A nanobody against a bacterial ACT domain-containing protein

Target, a bacterial ACT domain-containing protein: MGGETDLSILLKTLKPILNDGIYSFHSVGSLNSIKVPLGEIEMFFREREAITLIVSQQTATKYNLSCENSFSWITLSVHSSLSAVGLTAAFSTALAKVNISCNVVSGYYHDHIFVVYSDTEGAMSELNRFNV

Starting nanobody, numbered sequentially along the chain: QVQLQESGGGLVQPGGSLRLSCAASGLTSSLYVMSWYRQAPGKERELVATTYKKPGRAQYADSVKGRFTISRDNAKNTVSLQMNSLKPEDTAVYYCNLLAFGYDYNEQYWGQGTQVTVSS

Co-folded model of the target and the binder:
């Protein structure tokens, strides 16, 4: 397990990177029913009710998934341990103070954040304040 | 290379006003955020105000709300800070900050700072 666990180091080295594209969240009954290739799926998670799916809006349009909202994908470039404590609390609190919803996906190497597209400037600004 | 030029600092009596200005040159990104920070001697740098391209989204530190107003001229890539009802605790070096970002790009730029002194 090679990730960083020290909160002060995590915050000082937290560098948000805006990824290309616009993304949307979907709820689907099965992956087979939507026919989206696995390589075009950014994330899926099986819940009891259905499968949560994140794809680019280009992919959603191509496979006829309705786009209710538009999101930006921000990656926190620091390699954080899955056992680290306090990082999610810190960045989600910073976004909450400016009324930005924080939709977190914890990757093996990095935390990822999806914010409403119109909040991209605000989110990038707040997330960059930790290393000021 | 992005360069920031600050102006407008000085000495003023309590209750007075100053207007700070910061002009950006060399900017190649259309996605950027401009902010003012300040640092008093022996203290950590703190955010004062931030403005965004979208009007009505300005953010302020609680200590300056109602007294300071940030404004942005997108055509000139200039940000201004109108500081009214100044208090001795507003004494600090004020820094212009520009966060330029795009897809897979994230850079911050700082001005050299301009001194604001509020003293009787």
């Amino acid at each position: 397990m090679g990730g960083e666990t020290d909160l002060s180091i995590l915050l000082k080295t937290l560098k948000p990177i805006l990824n290309d594209g616009i993304y949307s969240f979907h709820s689907v009954g099965s992956l087979n029913s939507i026919k989206v290739p696995l390589g075009e799926i950014e994330m899926f998670f099986r819940e009891r009710e259905a499968i949560t799916l994140i794809v680019s809006q280009q992919t959603a349009t191509k496979y006829n998934l309705s786009c209710e909202n538009s999101f930006s994908w921000i990656t926190l470039s620091v390699h954080s341990s899955l056992s680290a404590v306090g990082l999610t609390a810190a960045f989600s609190t910073a976004l909450a103070k400016v009324n930005i919803s924080c939709n977190v996906v914890s990757g093996y190497y990095h935390d990822h954040i999806f914010v409403v597209y119109s909040d991209t400037e605000g989110a990038m600004s707040e997330l960059n304040r930790f290393n000021v | 290379q992005v360069q920031l030029q600050e102006s407008g600092g000085g000495l003023v009596q309590p209750g007075g006003s100053l207007r700070l200005s910061c002009a950006a040159s060399g900017l190649t990104s259309s996605l950027y955020v401009m902010s003012w920070y300040r640092q008093a001697p022996g203290k950590e740098r703190e955010l004062v105000a931030t403005t965004y391209k979208k009007p009505g989204r300005a953010q302020y530190a609680d200590s300056v709300k109602g007294r300071f107003t940030i404004s942005r001229d997108n055509a000139k890539n200039t940000v201004s800070l109108q500081m009214n009802s100044l208090k001795p605790e507003d004494t600090a070096v004020y820094y212009c900050n520009l966060l330029a970002f795009g897809y897979d790009y994230n850079e911050q730029y700082w001005g050299q700072g301009t001194q604001v002194t509020v003293s009787s």

None of these binders has been made or tested; all structures and binding effects are predictions.

1. Leu99Tyr changes a CDR3 leucine that packs against Met124 and Asn128 on a target helix. Once it is introduced, the predicted interaction weakens sharply, and the starting design remains the running best. No reliable binding pose emerges, which suggests that the space against the helix cannot take a large ring.

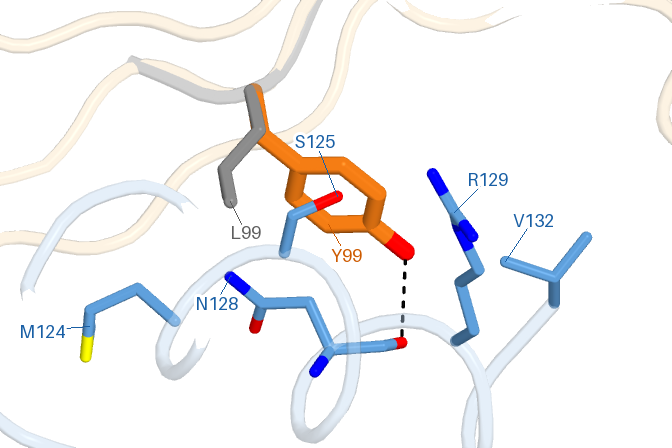
Leu99Tyr near target Met124, Asn128 and Arg129, with the old side chain gray, the new one orange and target residues blue. Here and below, any dashes link polar atoms that lie close in one sampled model; the description keeps to bonds found in a majority of the models.

2. Asp104Gly removes a CDR3 side chain where the backbone hydrogen-bonds to that of Leu18, in a target strand. The mutant is a stronger predicted binder and becomes the running best. The bond survives, since it needs no side chain. Glycine may let the loop fit the strand more easily, although the contacts show no cause.

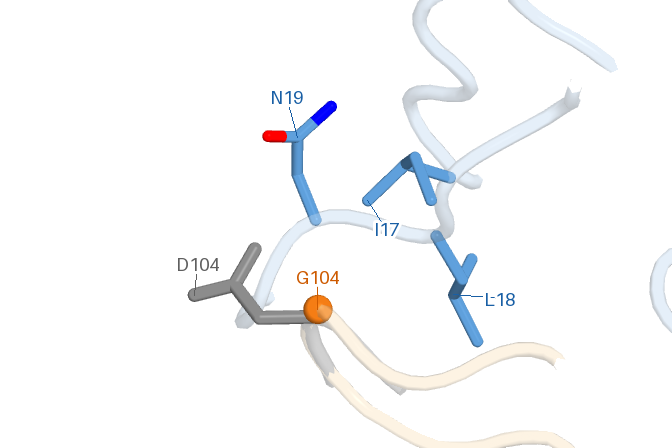
Asp104Gly with target Ile17, Leu18 and Asn19.

3. Lys53Tyr/Leu99Tyr alters a CDR2 lysine that grazes target Glu121, along with the leucine resting on target Met124 and Asn128. The expectation is far weaker binding, and the pair is dropped. Again there is no dependable pose. Tyr99 does this alone, so little can be learned about Tyr53.

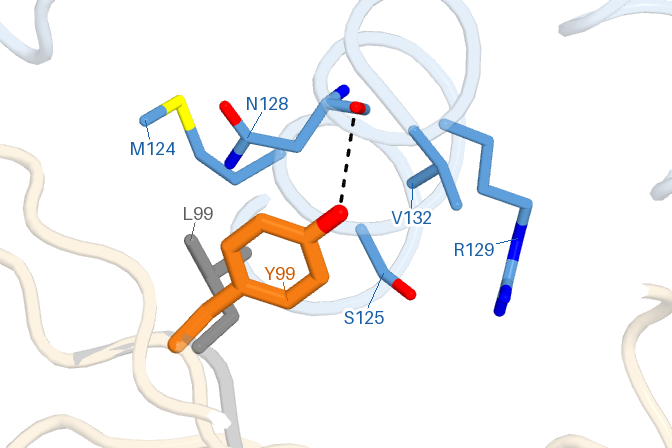
Leu99Tyr with target Met124, Asn128 and Arg129.

4. Tyr32Leu/Tyr52Pro replaces a CDR1 tyrosine that brushes target Glu121 and a CDR2 tyrosine lying across target Glu121, Gly122 and Ser125. The predicted outlook is strongly negative, and neither is kept. Leu32 makes no lasting contact, and Pro52 reaches only Glu121. Binder Tyr37 and Thr50 lose their hydrogen bonds to target Arg129, and binder Arg57 its salt bridge to target Asp119. Losing the broad ring may unseat the helix, though Leu32 could contribute.

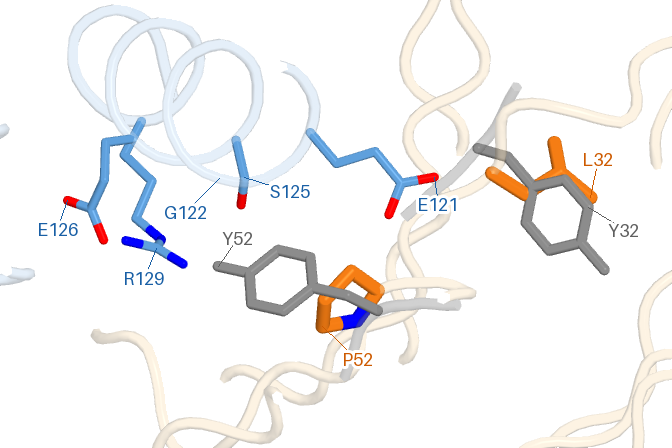
Tyr32Leu/Tyr52Pro with target Glu121, Gly122, Ser125 and Arg129.

5. Tyr32Asn/Tyr103Asn changes the tyrosine that brushes target Glu121 and a CDR3 tyrosine packed on target Asn19 and Asp20. The computed verdict is improved binding, making this the running best. Asn32 still skims Glu121, and Asn103 only grazes target Leu18 and Asp20. Binder Gln108 gains a hydrogen bond to target Asn131, while the Arg57 salt bridge disappears. Neither ring seems essential, but the gain cannot be assigned to either mutation.

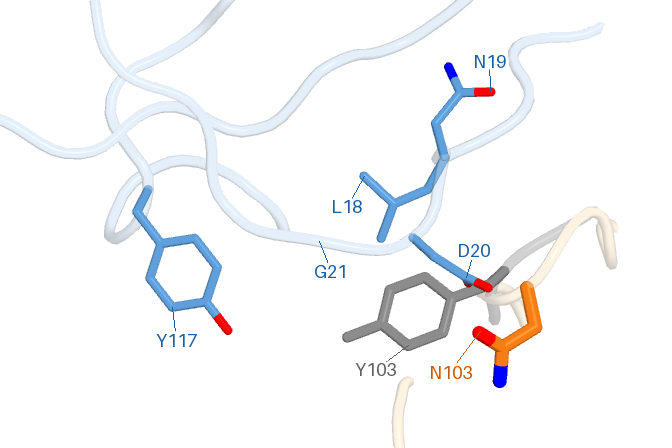
Tyr103Asn with target Leu18, Asn19 and Asp20.

6. Tyr52His/Gln108His replaces the ring on target Glu121 and Gly122 and the CDR3 glutamine that hydrogen-bonds to target Asn131 and the Asn128 backbone. With both in place, the modelled interaction weakens greatly, and the running best stands. His52 holds only Gly122, while His108 packs on target Val132 without the glutamine's bonds. The Arg57 salt bridge returns, but binder Leu99 leaves target Met124 and binder Asn106 loses its bond to target Lys15. Either histidine may lack the necessary reach.

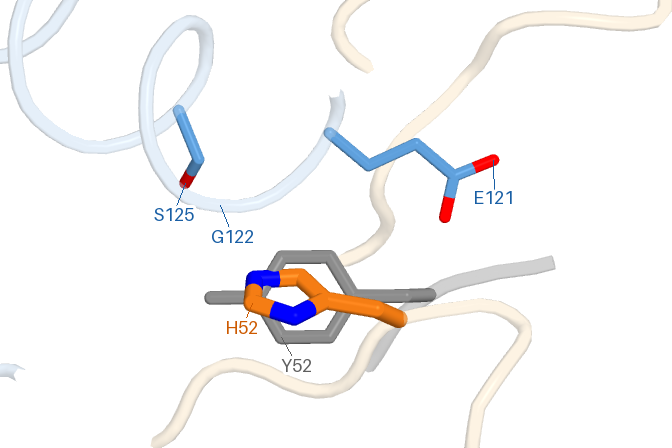
Tyr52His with target Glu121, Gly122 and Ser125.

7. Tyr52Ser/Lys54Asn changes the same ring and a CDR2 lysine whose backbone hydrogen-bonds to target Glu121. This binder is predicted to be weaker and is set aside. Ser52 hydrogen-bonds to Glu121, but Asn54 loses steady contact and binder Lys53 loses its backbone bond to that glutamate. The Tyr37 and Thr50 bonds to target Arg129 also vanish, as with Pro52, hinting that Tyr52 helps position the helix.

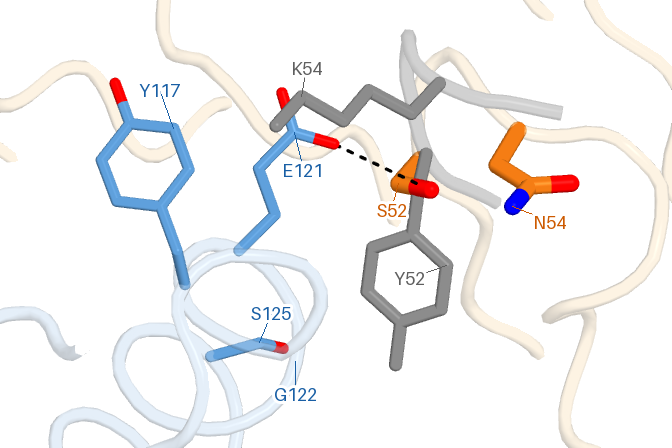
Tyr52Ser/Lys54Asn with target Glu121, Gly122 and Ser125.

8. Lys54Phe changes only the lysine whose backbone binds target Glu121. Binding is expected to weaken, so the lysine stays. Phe54 packs against Glu121 in place of the hydrogen bond, probably a poor exchange beside a carboxylate. Binder Val33 also loses target Ser125 and Gln108 loses target Asn131, although the Arg57 salt bridge reappears.

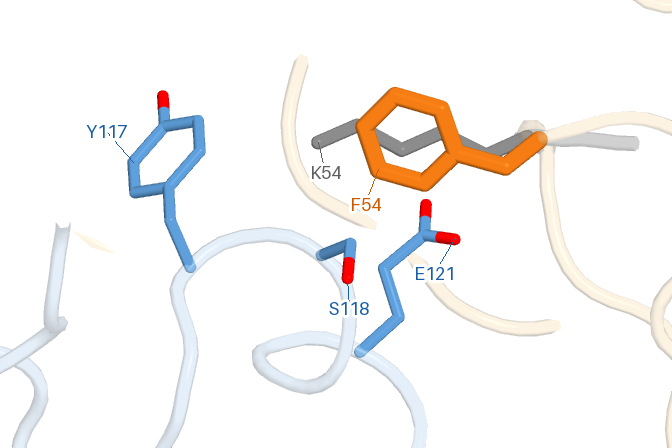
Lys54Phe with target Tyr117, Ser118 and Glu121.

9. Val33Ile adds a methyl group to a CDR1 residue packed on target Glu121 and Ser125. The binding outlook is computed to be negative, and valine is retained. Ile33 keeps both partners and Tyr52 gains Ser125, but binder Tyr37, Leu99 and Phe101 lose contacts with target Arg129, Met124 and Glu121, respectively. The extra bulk may prop the helix away from them.

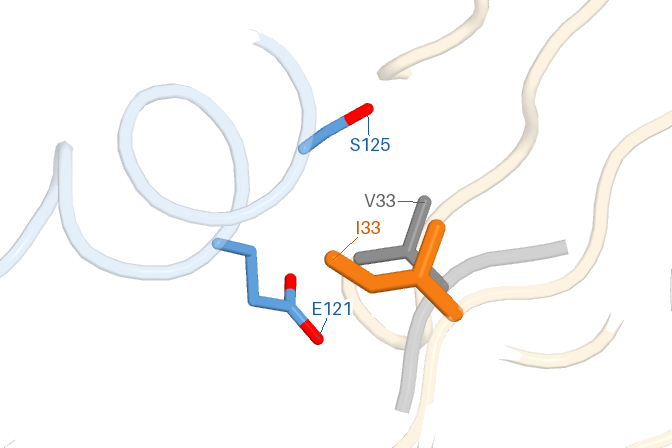
Val33Ile with target Glu121 and Ser125.

10. Ser35Gly/Gly104Arg alters a CDR1 serine in slight contact with target Arg129 and the glycine that now skims target Ile17 and Leu18. The verdict is greatly reduced predicted binding, and both are discarded. Arg104 adds no contact, Gly35 has no steady partner, and Tyr37 and Thr50 lose their bonds to Arg129. The serine may support that polar cluster, or the loop may need its glycine; the trial cannot separate these.

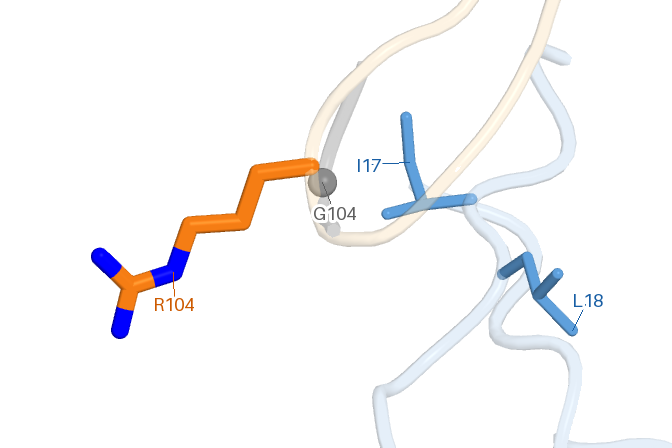
Gly104Arg with target Ile17 and Leu18.

11. Ser35Trp/Leu99Trp replaces the serine beside target Arg129 and the leucine against target Met124 and Asn128. Once these are introduced, the predicted interaction weakens severely, leaving the running best unchanged. No credible pose is found. Crowding against the helix is the likely cause, as with Tyr99, though either tryptophan could be responsible.

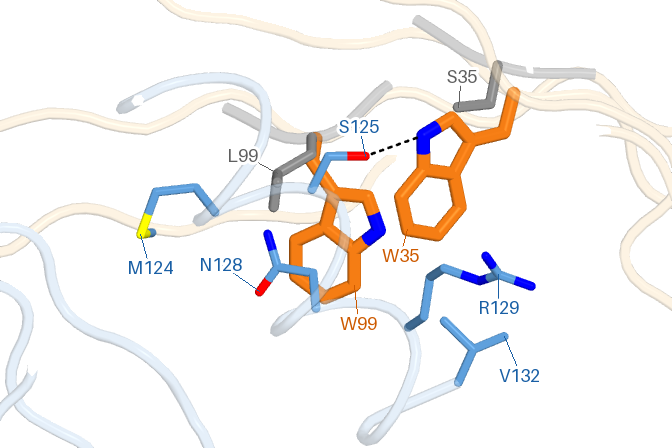
Ser35Trp/Leu99Trp with target Met124, Ser125, Asn128 and Arg129.

12. Asn106Thr changes a CDR3 residue that packs on target Lys15, binds it through the backbone, and hydrogen-bonds to target Asn128 and the Pro16 backbone. The mutant is predicted to be comparable to the running best and is not adopted. Thr106 keeps the Lys15 and Pro16 contacts but loses Asn128, to which binder Gln108 now bonds in place of its earlier contacts. Either small polar side chain apparently serves.

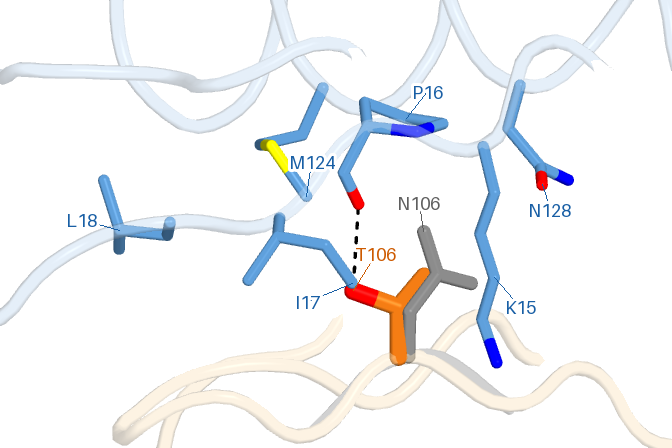
Asn106Thr with target Lys15, Pro16 and Asn128.

13. Lys54Thr/Gly56Pro changes the lysine backbone-bonded to target Glu121 and a CDR2 glycine with no steady target contact. The expectation is stronger binding, and this becomes the running best. Thr54 keeps the bond, while Pro56 has no steady partner either. Binder Tyr52 gains target Ser125, Pro55 packs on target Ser118, and Gln59 hydrogen-bonds to target Glu126, although the Val33–Ser125 and Gln108–Asn131 contacts lapse. Proline may stiffen the loop favorably, but this pair alone cannot show that.

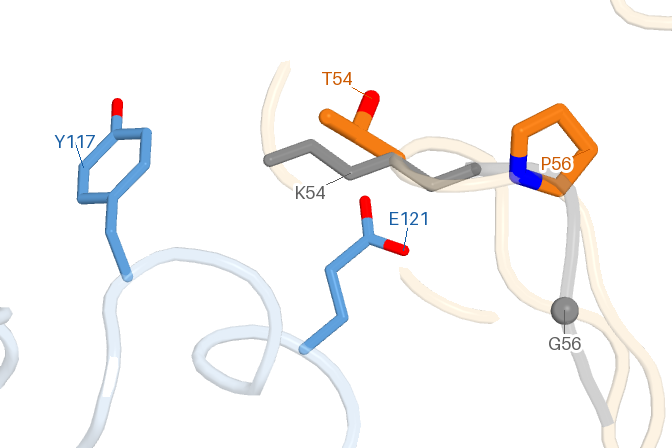
Lys54Thr/Gly56Pro with target Tyr117 and Glu121.

14. Lys53Tyr/Thr54Ser alters neighboring CDR2 residues whose backbones both hydrogen-bond to target Glu121. The modelled outlook is negative, and the pair is dropped. Both bonds persist, so the contacts do not explain the decline. Removing a positive charge near the glutamate is one possibility.

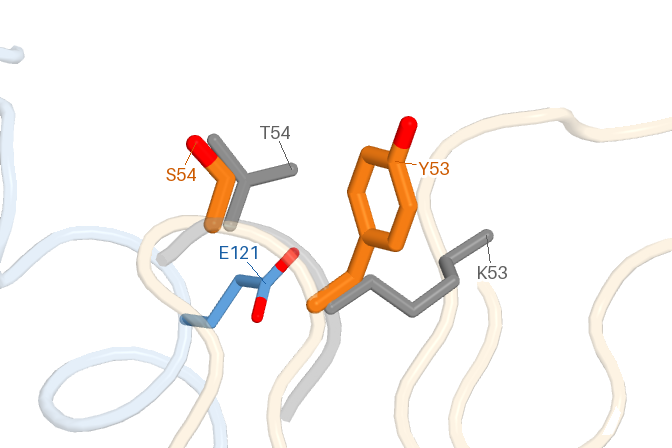
Lys53Tyr/Thr54Ser with target Glu121.

15. Pro55Gln/Phe101Asn replaces the CDR2 proline on target Ser118 and the CDR3 phenylalanine packed among target Leu18, Glu121 and Met124. The predicted verdict is much reduced binding, and neither is kept. Asn101 merely grazes Leu18. Gln55 and Thr54 gain hydrogen bonds to Glu121, but the Tyr52–Ser125 and Gln59–Glu126 contacts go, as does Asn106 packing on target Lys15. The new bonds probably cannot repay the lost hydrophobic packing, though losing proline may also matter.

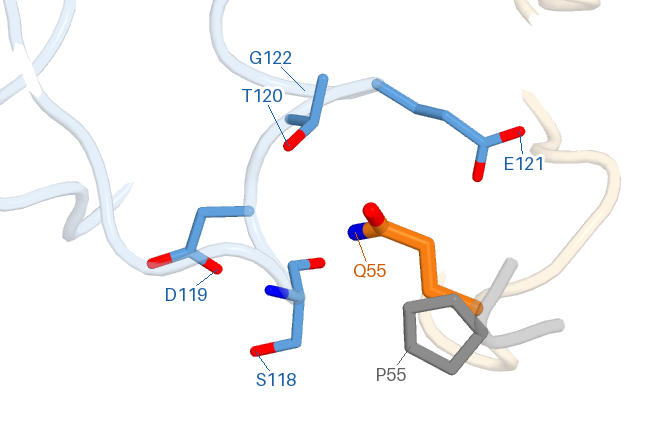
Pro55Gln with target Ser118, Asp119 and Glu121.

16. Pro55Leu/Gly102Ile changes the proline on target Ser118 and a CDR3 glycine in faint contact with target Leu18. With these mutations, the computed interaction weakens drastically, and the running best stands. No trustworthy pose remains. Proline and glycine both have unusual backbone preferences, so either replacement could distort its loop.

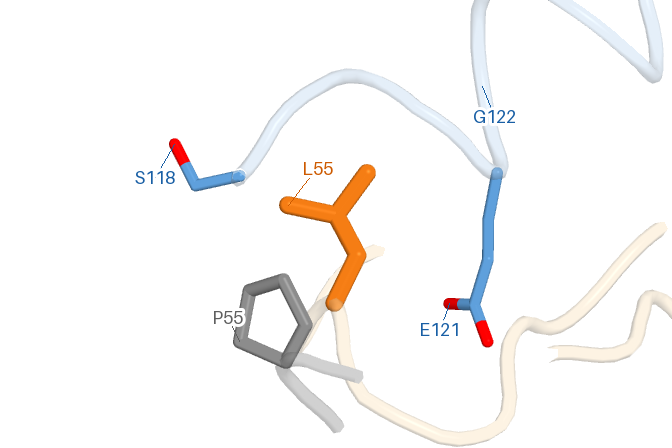
Pro55Leu with target Ser118, Glu121 and Gly122.

17. Thr54Lys restores the original residue where the backbone binds target Glu121. This binder is predicted to be about equal to the running best, so threonine stays. Lys54 preserves the bond. Because the threonine proves dispensable, the gain in trial 13 most likely comes from Pro56.

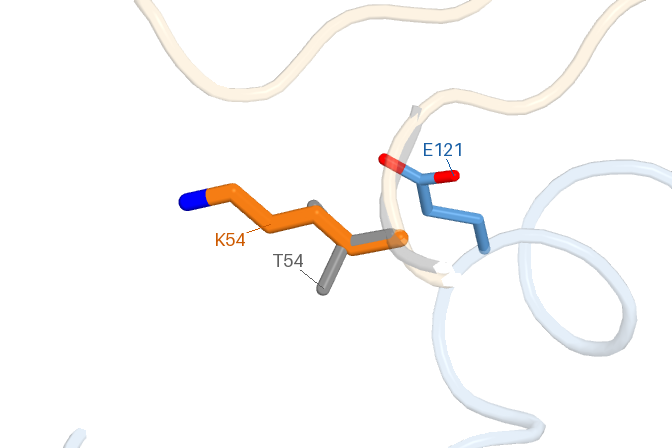
Thr54Lys with target Glu121.

The best design overall comes from trial 13 and carries Tyr32Asn/Lys54Thr/Gly56Pro/Tyr103Asn/Asp104Gly. It has a confidently modelled interface and is predicted to bind far better than the starting nanobody.

Final sequence: QVQLQESGGGLVQPGGSLRLSCAASGLTSSLNVMSWYRQAPGKERELVATTYKTPPRAQYADSVKGRFTISRDNAKNTVSLQMNSLKPEDTAVYYCNLLAFGNGYNEQYWGQGTQVTVSS

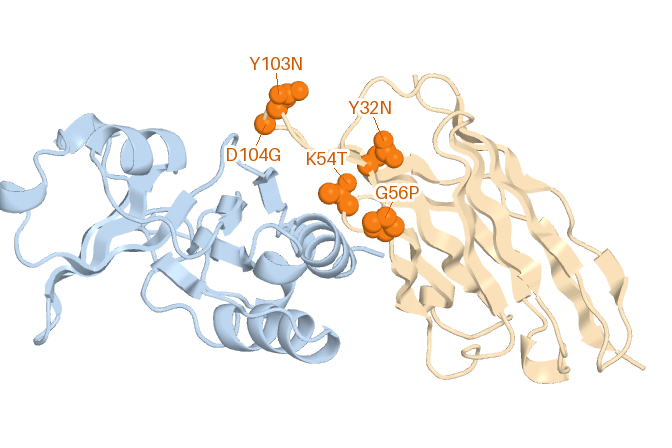
The final complex, with the target pale blue, the binder pale orange and side chains that differ from the start as orange spheres.

The predictions favor a close fit to the target helix from Glu121 to Arg129. On the binder, that means a compact valine at 33, leucine at 99 against target Met124, and aromatic rings at 52 and 101, the latter bridging to target Leu18. The case for those rings rests on paired mutations. The hydroxyls of binder Tyr37, Thr50 and Tyr52 suit target Arg129, while the backbone at binder positions 53 and 54 holds target Glu121, with threonine or lysine acceptable at 54.

Around this core, the predictions favor prolines at binder positions 55 and 56, glycine at 104, and asparagine or threonine at 106 beside target Lys15 and Pro16. The tyrosines at 32 and 103 and the Arg57 salt bridge appear expendable. They disfavor added bulk at 33 or 99, phenylalanine at 54, and changes that disturb the hydrogen bonds to target Arg129.